Client: My target is an allophanate hydrolase from Gammaproteobacteria: MVRAIQWKLVHRKIPLGTSQHALPETAAIQAGVTDSLEVVVCGAHLEGLPLNGQLTERGGRLVSKTLSADKYRLYALAGGPPYRPGMVRDEANGRAIEVEVWRLPTAQFGSFVAGIPQPLGMGKVELADGRWVSGFICEGYALGRRRILRGLGGGGLMLIVWRVEVFVCGVSPFS

My starting minibinder is: SEDEEEDAALLKETLRQIMRAIRKFMRKARELKKAGPSPESKREMKRAKKEVMRDVWSIVIRAERQ

The predicted pose of the binder on its target:
Amino acid sequence: MVRAIQWKLVHRKIPLGTSQHALPETAAIQAGVTDSLEVVVCGAHLEGLPLNGQLTERGGRLVSKTLSADKYRLYALAGGPPYRPGMVRDEANGRAIEVEVWRLPTAQFGSFVAGIPQPLGMGKVELADGRWVSGFICEGYALGRRRILRGLGGGGLMLIVWRVEVFVCGVSPFS
Amino acid sequence: SEDEEEDAALLKETLRQIMRAIRKFMRKARELKKAGPSPESKREMKRAKKEVMRDVWSIVIRAERQ
């Protein structure tokens, strides 16, 4: 009895060419995807990096890899490795920073935001194309003089380090 | 400008240092792969990964804060 019920709930799991008979649970899950919000990330949330799972596990999907407007600076937050970047708007001395735009179901956005530790918060980030998108912004109290970054390579040096981390983590001794 | 030239030179040297650290890690990883799978070699690989990332981050933060 239990296995037969469980079979009905799960047997739609893989080869579903007949999707008009999709499981009610699948349809209910997807109802929230049409109500979604974009979020701009950098650092550990980028595709392939250690915290990207916080996006993908919530049904997030990559929209684009792009640049911020040339009005941002990066700070290295305490608590690494991996060191989290703090992005702050600086209209006079800012640079364009490599970012990714992801789209999350609206129902998952609150739990995503709740997981953001101080001194990061959710603000608005201007992209190179002029759009303003919700994204991680560092609060001012975390900005000490010693933590100001030069932004070498337009912030690209910091991104290279995170890409190196992906490469290193992907090296398997035995696979 | 002079500042842009200094940044470019610092970037090049920093990338050179990063590549050196990565090559050191790759040599160690190749040695561990030749040793074959064991609890010891798996622990050593995990340790080597942490060490290279610590080194790379140190190199980058030092350059970014000059």

Where do they meet?

Consultant: The binder's two helices lie along a largely hydrophobic target helix bearing L157, V161, V164 and V168. Around it are the target's Y75–Y83 stretch, an arginine-rich loop spanning R145–R150, and V171–F174. Residues numbered up to 66 here are the binder's; higher numbers are the target's. All structures and outcomes are computed predictions, untested by experiment.

Client: L32 grazes F174, I61 grazes A76, and E64 contacts L149–L152 and L157. Is predicted binding lower or higher after L32->V, I61->V and E64->Q?

Consultant: Much higher, so this becomes the working design. The pose shifts: Q64 lies against Y75 and hydrogen-bonds to A76's backbone, V61 meets A76 and A78, and V32 has no steady contact. The neutral amide may suit that strand, though no mutation is isolated.

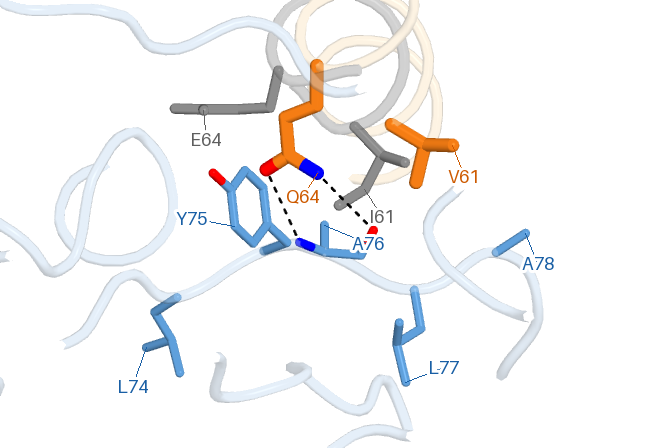
E64->Q and I61->V near L74–A78, with old side chains gray, new ones orange and target residues blue. Here and below, any dashes link polar atoms that lie close in one sampled model; the description keeps to bonds found in a majority of the models.

Client: F25 touches V168 and V171, M45 touches P173, and W57 nestles among A76, Y83, M158 and V161. Should I expect F25->L, M45->Y and W57->D to boost binding?

Consultant: No, expect a steep decline. No reliable pose emerges. Putting a charge in tryptophan's largely hydrophobic niche is a plausible cause.

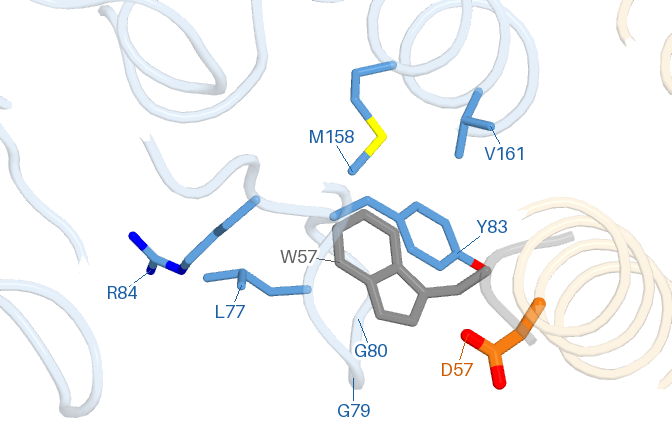
W57->D with target Y83, M158 and V161.

Client: D7 forms a salt bridge with R150, K33 hydrogen-bonds to S172's backbone, and K42 touches F174. Is the D7->G, K33->D, K42->P variant predicted to bind more strongly?

Consultant: No, it appears comparable, and isn't kept. G7 and P42 make little contact, but D33 bonds to F174's backbone and E4 pairs with R150, perhaps compensating.

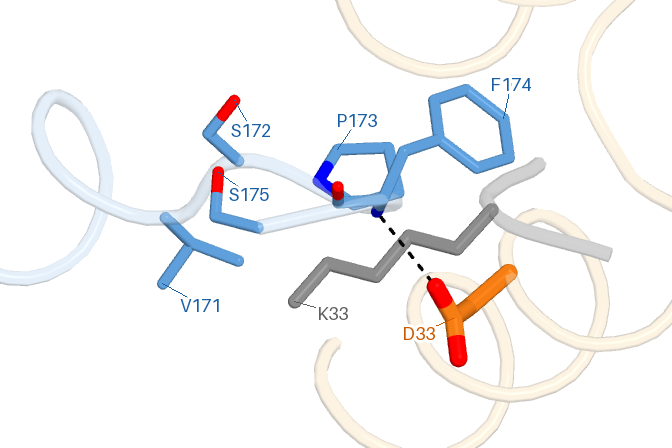
K33->D beside target S172, P173 and F174.

Client: M26 rests on F167, and K33 on S172 and P173. Imagine only M26->I and K33->R changed. How would affinity compare?

Consultant: Lower predicted affinity than the working design. Both residues keep their partners, so the contacts don't explain it.

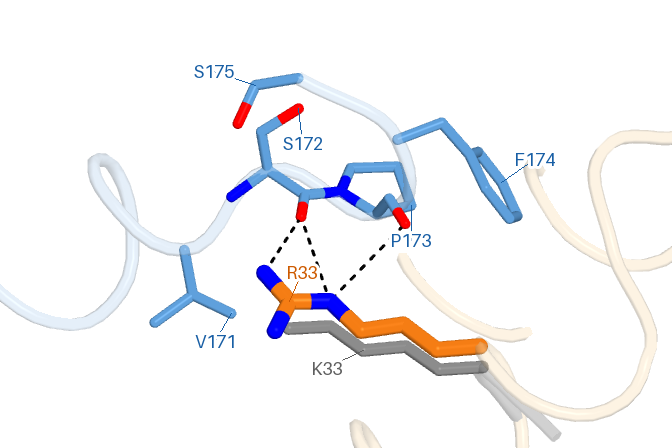
K33->R beside target S172 and P173.

Client: V52 touches V168, while M53 spans V164, E165 and V168. Is modelled binding diminished with V52->A and M53->F?

Consultant: Yes, greatly. A52 scarcely reaches V168, and F53 turns to Y83, V161 and E165. Thinner packing over V164 and V168 may be responsible.

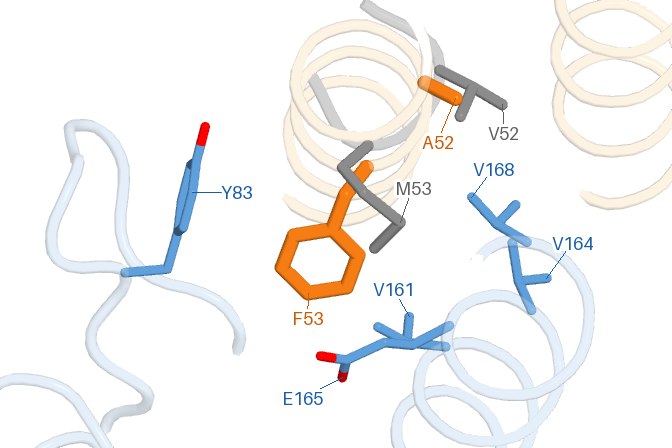
M53->F and V52->A with target Y83, V164 and V168.

Client: T14 sits on L157, and I22 on V164. Is predicted binding lower or higher after T14->D and I22->R?

Consultant: Far lower, without a dependable pose. Both mutations put charges against hydrophobic side chains, where shedding water is probably costly.

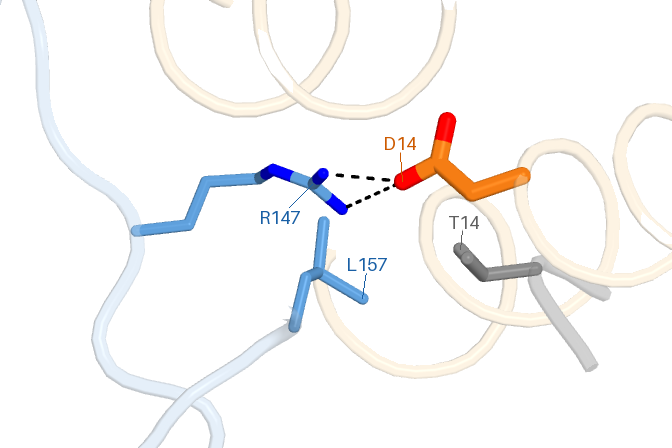
T14->D with target R147 and L157.

Client: D3 brushes R150, R54 brushes Y83, and Q64 bonds to A76's backbone. Should I expect D3->E, R54->E and Q64->E to boost binding?

Consultant: No, expect a large decline. E3 and E54 contact little, and E64 returns to L149–L152. Glutamate's side chain cannot donate a hydrogen bond as glutamine's can, which may explain its leaving the strand.

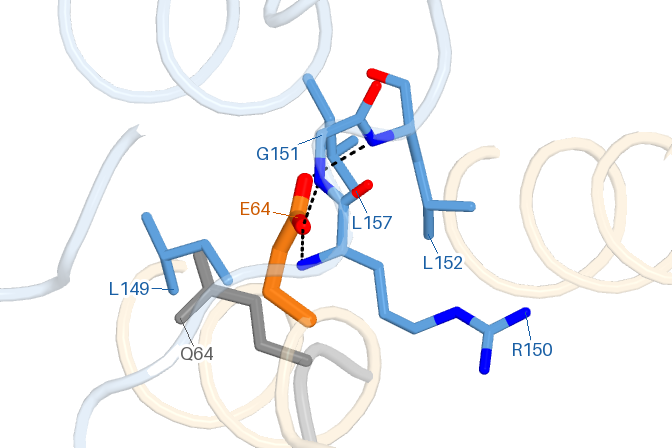
Q64->E with target L149–L152 and L157.

Client: R54 only skims Y83, and R65 skims A78 and R145. Is the R54->H, R65->W variant predicted to bind more strongly?

Consultant: No, it appears weaker. H54 still skims Y83, W65 leans on R146, and L15 loses I160. These small changes offer no clear explanation.

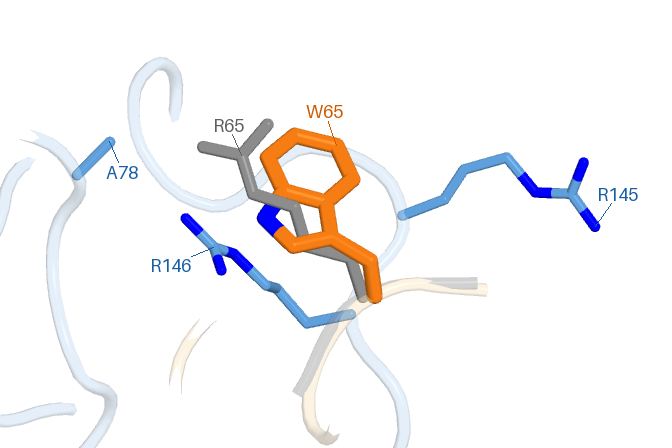
R65->W near target A78, R145 and R146.

Client: A63 grazes R147 and L157, and Q66 rests on R147. Imagine A63->D with Q66->M. How would affinity compare?

Consultant: Expect lower affinity. D63 only brushes R145 and R146, and M66 has no steady partner. T14 loses L157 and W57 its bond to L77, suggesting poorer seating.

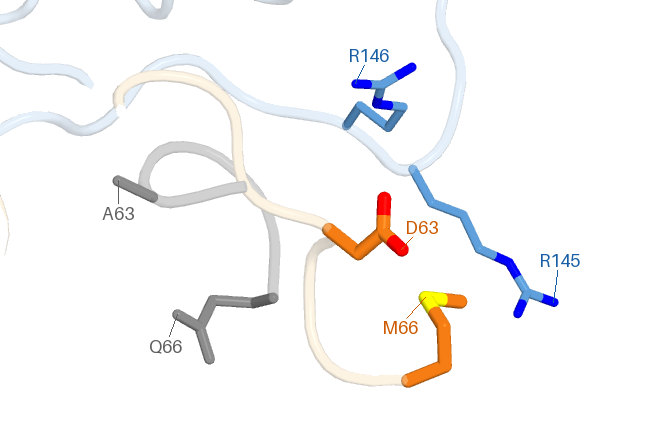
A63->D and Q66->M near target R145 and R146.

Client: G36 brushes F174, A63 brushes R147 and L157, and Q64 holds Y75 and A76. Is predicted binding diminished with G36->S, A63->E and Q64->E?

Consultant: Yes, diminished. S36 and E63 contact little. E64 gains a salt bridge with R73 and a bond to Y75, apparently not enough to offset losses that include backbone bonds to A76 and L77.

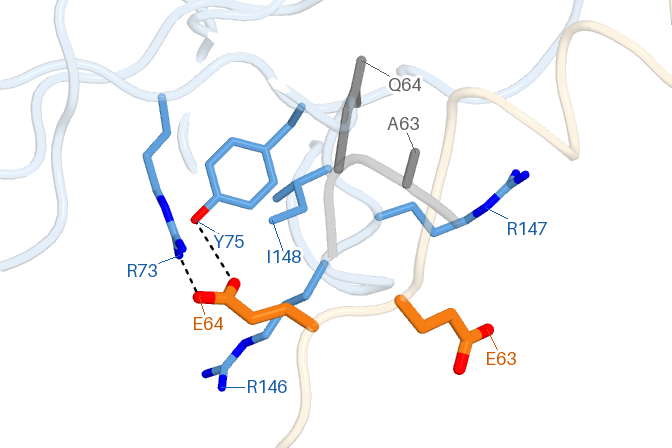
Q64->E and A63->E with target R73, Y75 and R146.

Client: D7 pairs with R150, K50 grazes Y83, and R65 grazes A78 and R145. Is computed binding lower or higher after D7->E, K50->E and R65->S?

Consultant: Higher, and all three join the working design. E7 bonds to the backbone of R150 and G151, S65's backbone bonds to R147, and E50 still grazes Y83. Longer reach at position 7 and less positive charge near the target's arginines may both help.

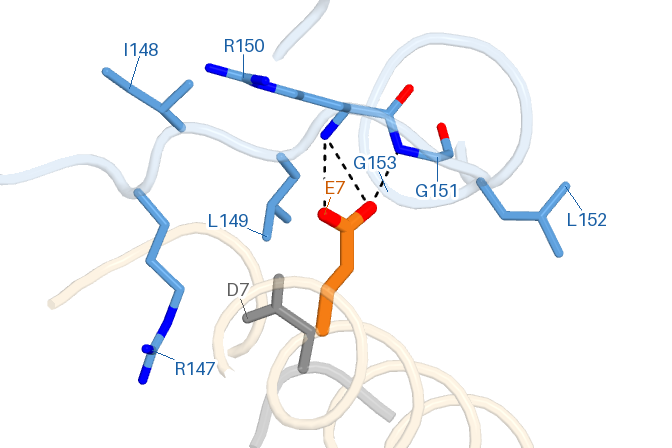
D7->E beside target L149, R150 and G151.

Client: F25 covers V168 and V171, P37 touches F174, and A63's backbone bonds to R147. Should I expect F25->R, P37->V and A63->Q to boost binding?

Consultant: No, expect a sharp decline. The pose shifts, R25 and V37 lose steady contact, and Q63 merely brushes L149. Removing the aromatic cover from the valines probably contributes.

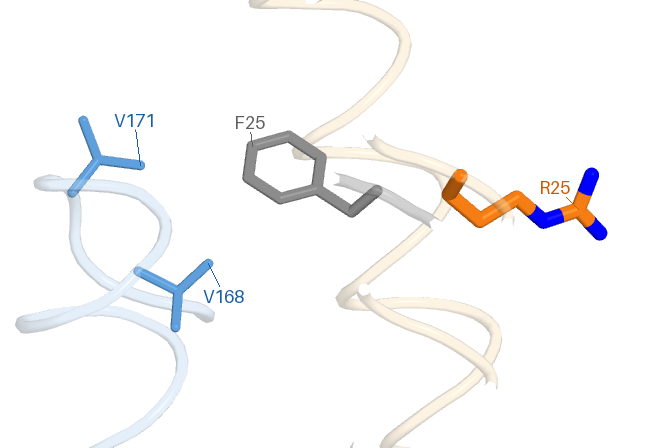
F25->R with target V168 and V171.

Client: G36 skims F174, M53 spans V164, E165 and V168, and V60 touches A76, L157 and V161. Is the G36->M, M53->Y, V60->W variant predicted to bind more strongly?

Consultant: No, it appears much weaker. Y53 bonds to E165 but leaves both valines, W60 trades V161 for L152, and M36 finds no partner. The bulky rings may disrupt a close fit.

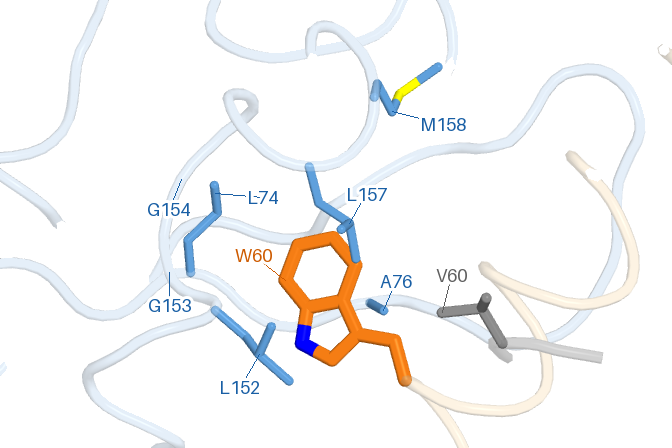
V60->W among target A76, L152 and L157.

Client: W57 fills its niche and bonds to L77, Q64 bonds to L74, A76 and G153, and S65 to R147. Imagine W57->F, Q64->E and S65->R. How would affinity compare?

Consultant: Far lower predicted affinity. F57 retains only Y83 and M158, lacking tryptophan's ring NH for the backbone bond. E64 leaves the strand, and R65 puts positive charge beside R147. Any of these could hurt.

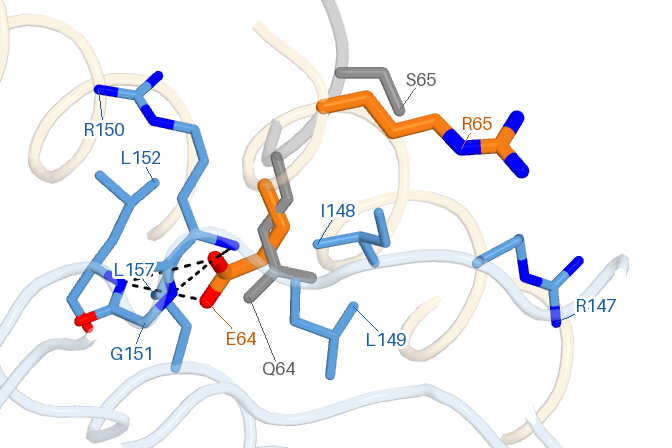
Q64->E and S65->R with target R147–L152.

Client: E7 bonds to R150 and G151, F25 covers V168 and V171, and K49 bonds to the backbone of C169 and V171. Is modelled binding diminished with E7->D, F25->Y and K49->R?

Consultant: Yes, severely. D7 forms salt bridges with R147 and R150, but D7 and R49 lack the backbone bonds, and Y25 loses V171. Even conservative swaps seem able to spoil the geometry.

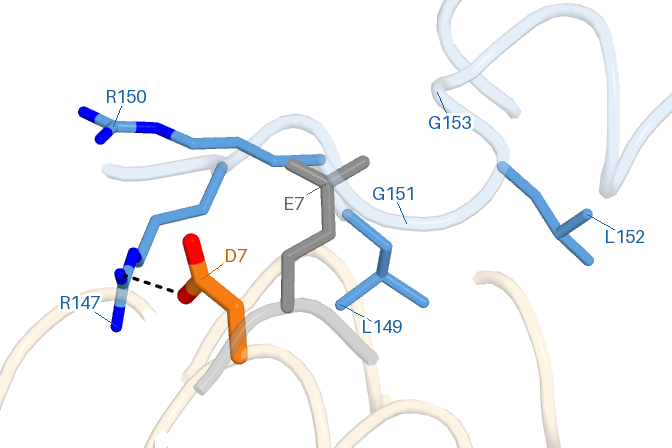
E7->D near target R147, R150 and G151.

Client: L10 touches R147, M53 spans V164, E165 and V168, and R54's backbone bonds to Y83. Is predicted binding lower or higher after L10->I, M53->V and R54->W?

Consultant: Much lower, with no trustworthy pose to interpret. Valine may be too short to replace methionine, and it favors helices less.

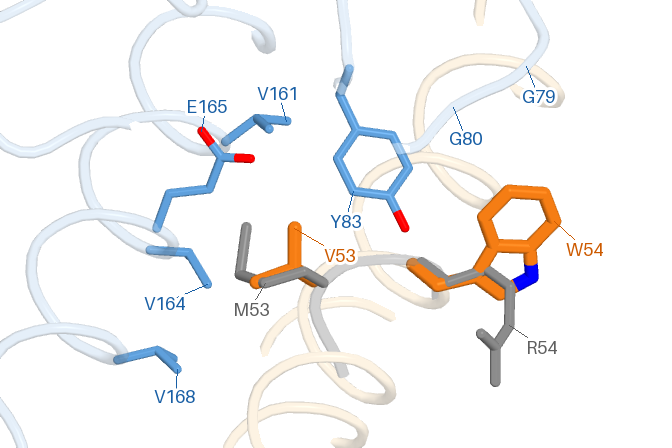
M53->V and R54->W with target Y83, V164 and V168.

Client: A29 scarcely reaches V171, and A63's backbone bonds to R147. Should I expect A29->V and A63->L to boost binding?

Consultant: Yes, a boost is likely, and both enter the working design. V29 settles against V171, while L63 keeps the bond and adds L149. They plausibly extend hydrophobic packing at opposite ends of the interface.

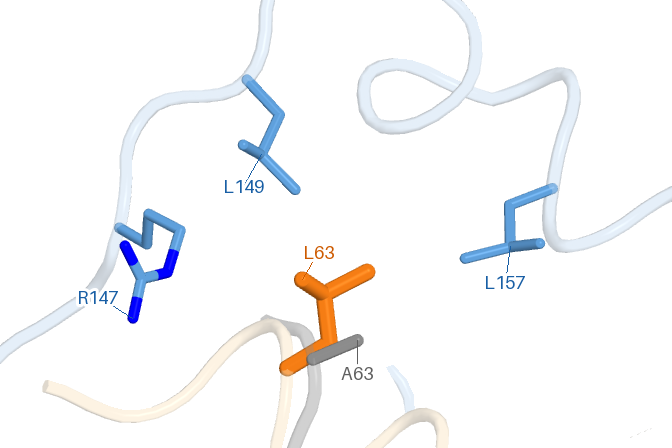
A63->L with target R147, L149 and L157.

Client: S41 brushes F174, R54's backbone bonds to Y83, and Q64 bonds to L74 and A76. Is the S41->D, R54->K, Q64->E variant predicted to bind more strongly?

Consultant: No, it appears far weaker. D41 and K54 make only glancing contact, the pose shifts, and E64 moves to L149–L152. Losing the strand's hydrogen bonds is again a likely contributor.

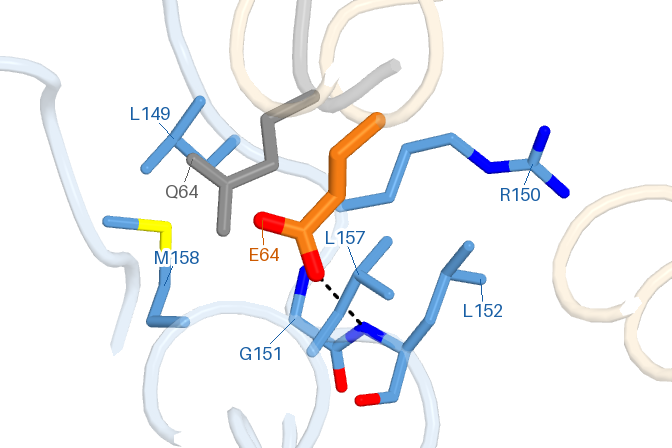
Q64->E beside target L149–L152 and L157.

Client: Which design comes out best?

Consultant: The one carrying D7->E, A29->V, L32->V, K50->E, I61->V, A63->L, E64->Q and R65->S, predicted to bind far better than the start: SEDEEEEAALLKETLRQIMRAIRKFMRKVREVKKAGPSPESKREMKRAKEEVMRDVWSIVVRLQSQ

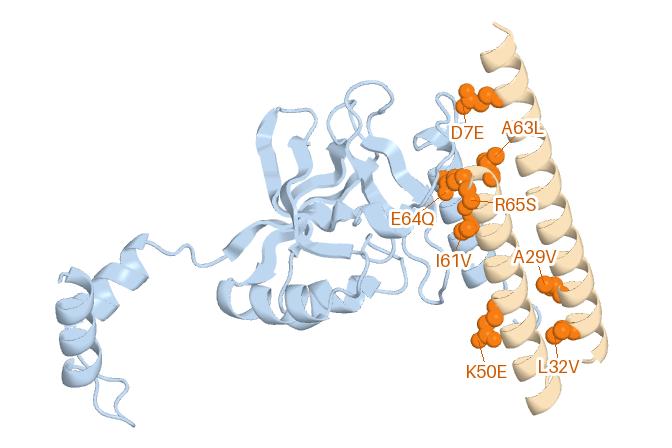
The final complex, with the target pale blue, the binder pale orange and mutated side chains as orange spheres.

Client: What does this target want from a binder?

Consultant: The predictions favor a hydrophobic face along the target helix, built from I22, F25, V52, flexible M53 and compact V60, and extended by V29 and L63. They also favor side chains that hydrogen-bond to the target's backbone: E7 at R150 and G151, K49 at C169 and V171, W57 at L77 within its niche, and Q64 at L74 and A76.

Mutations came in groups, so individual effects are inferred. Still, the predictions argue against charges at positions 14, 22, 25 and 57, aromatic rings at 53 and 60, and glutamate at 64, despite the target's nearby arginines.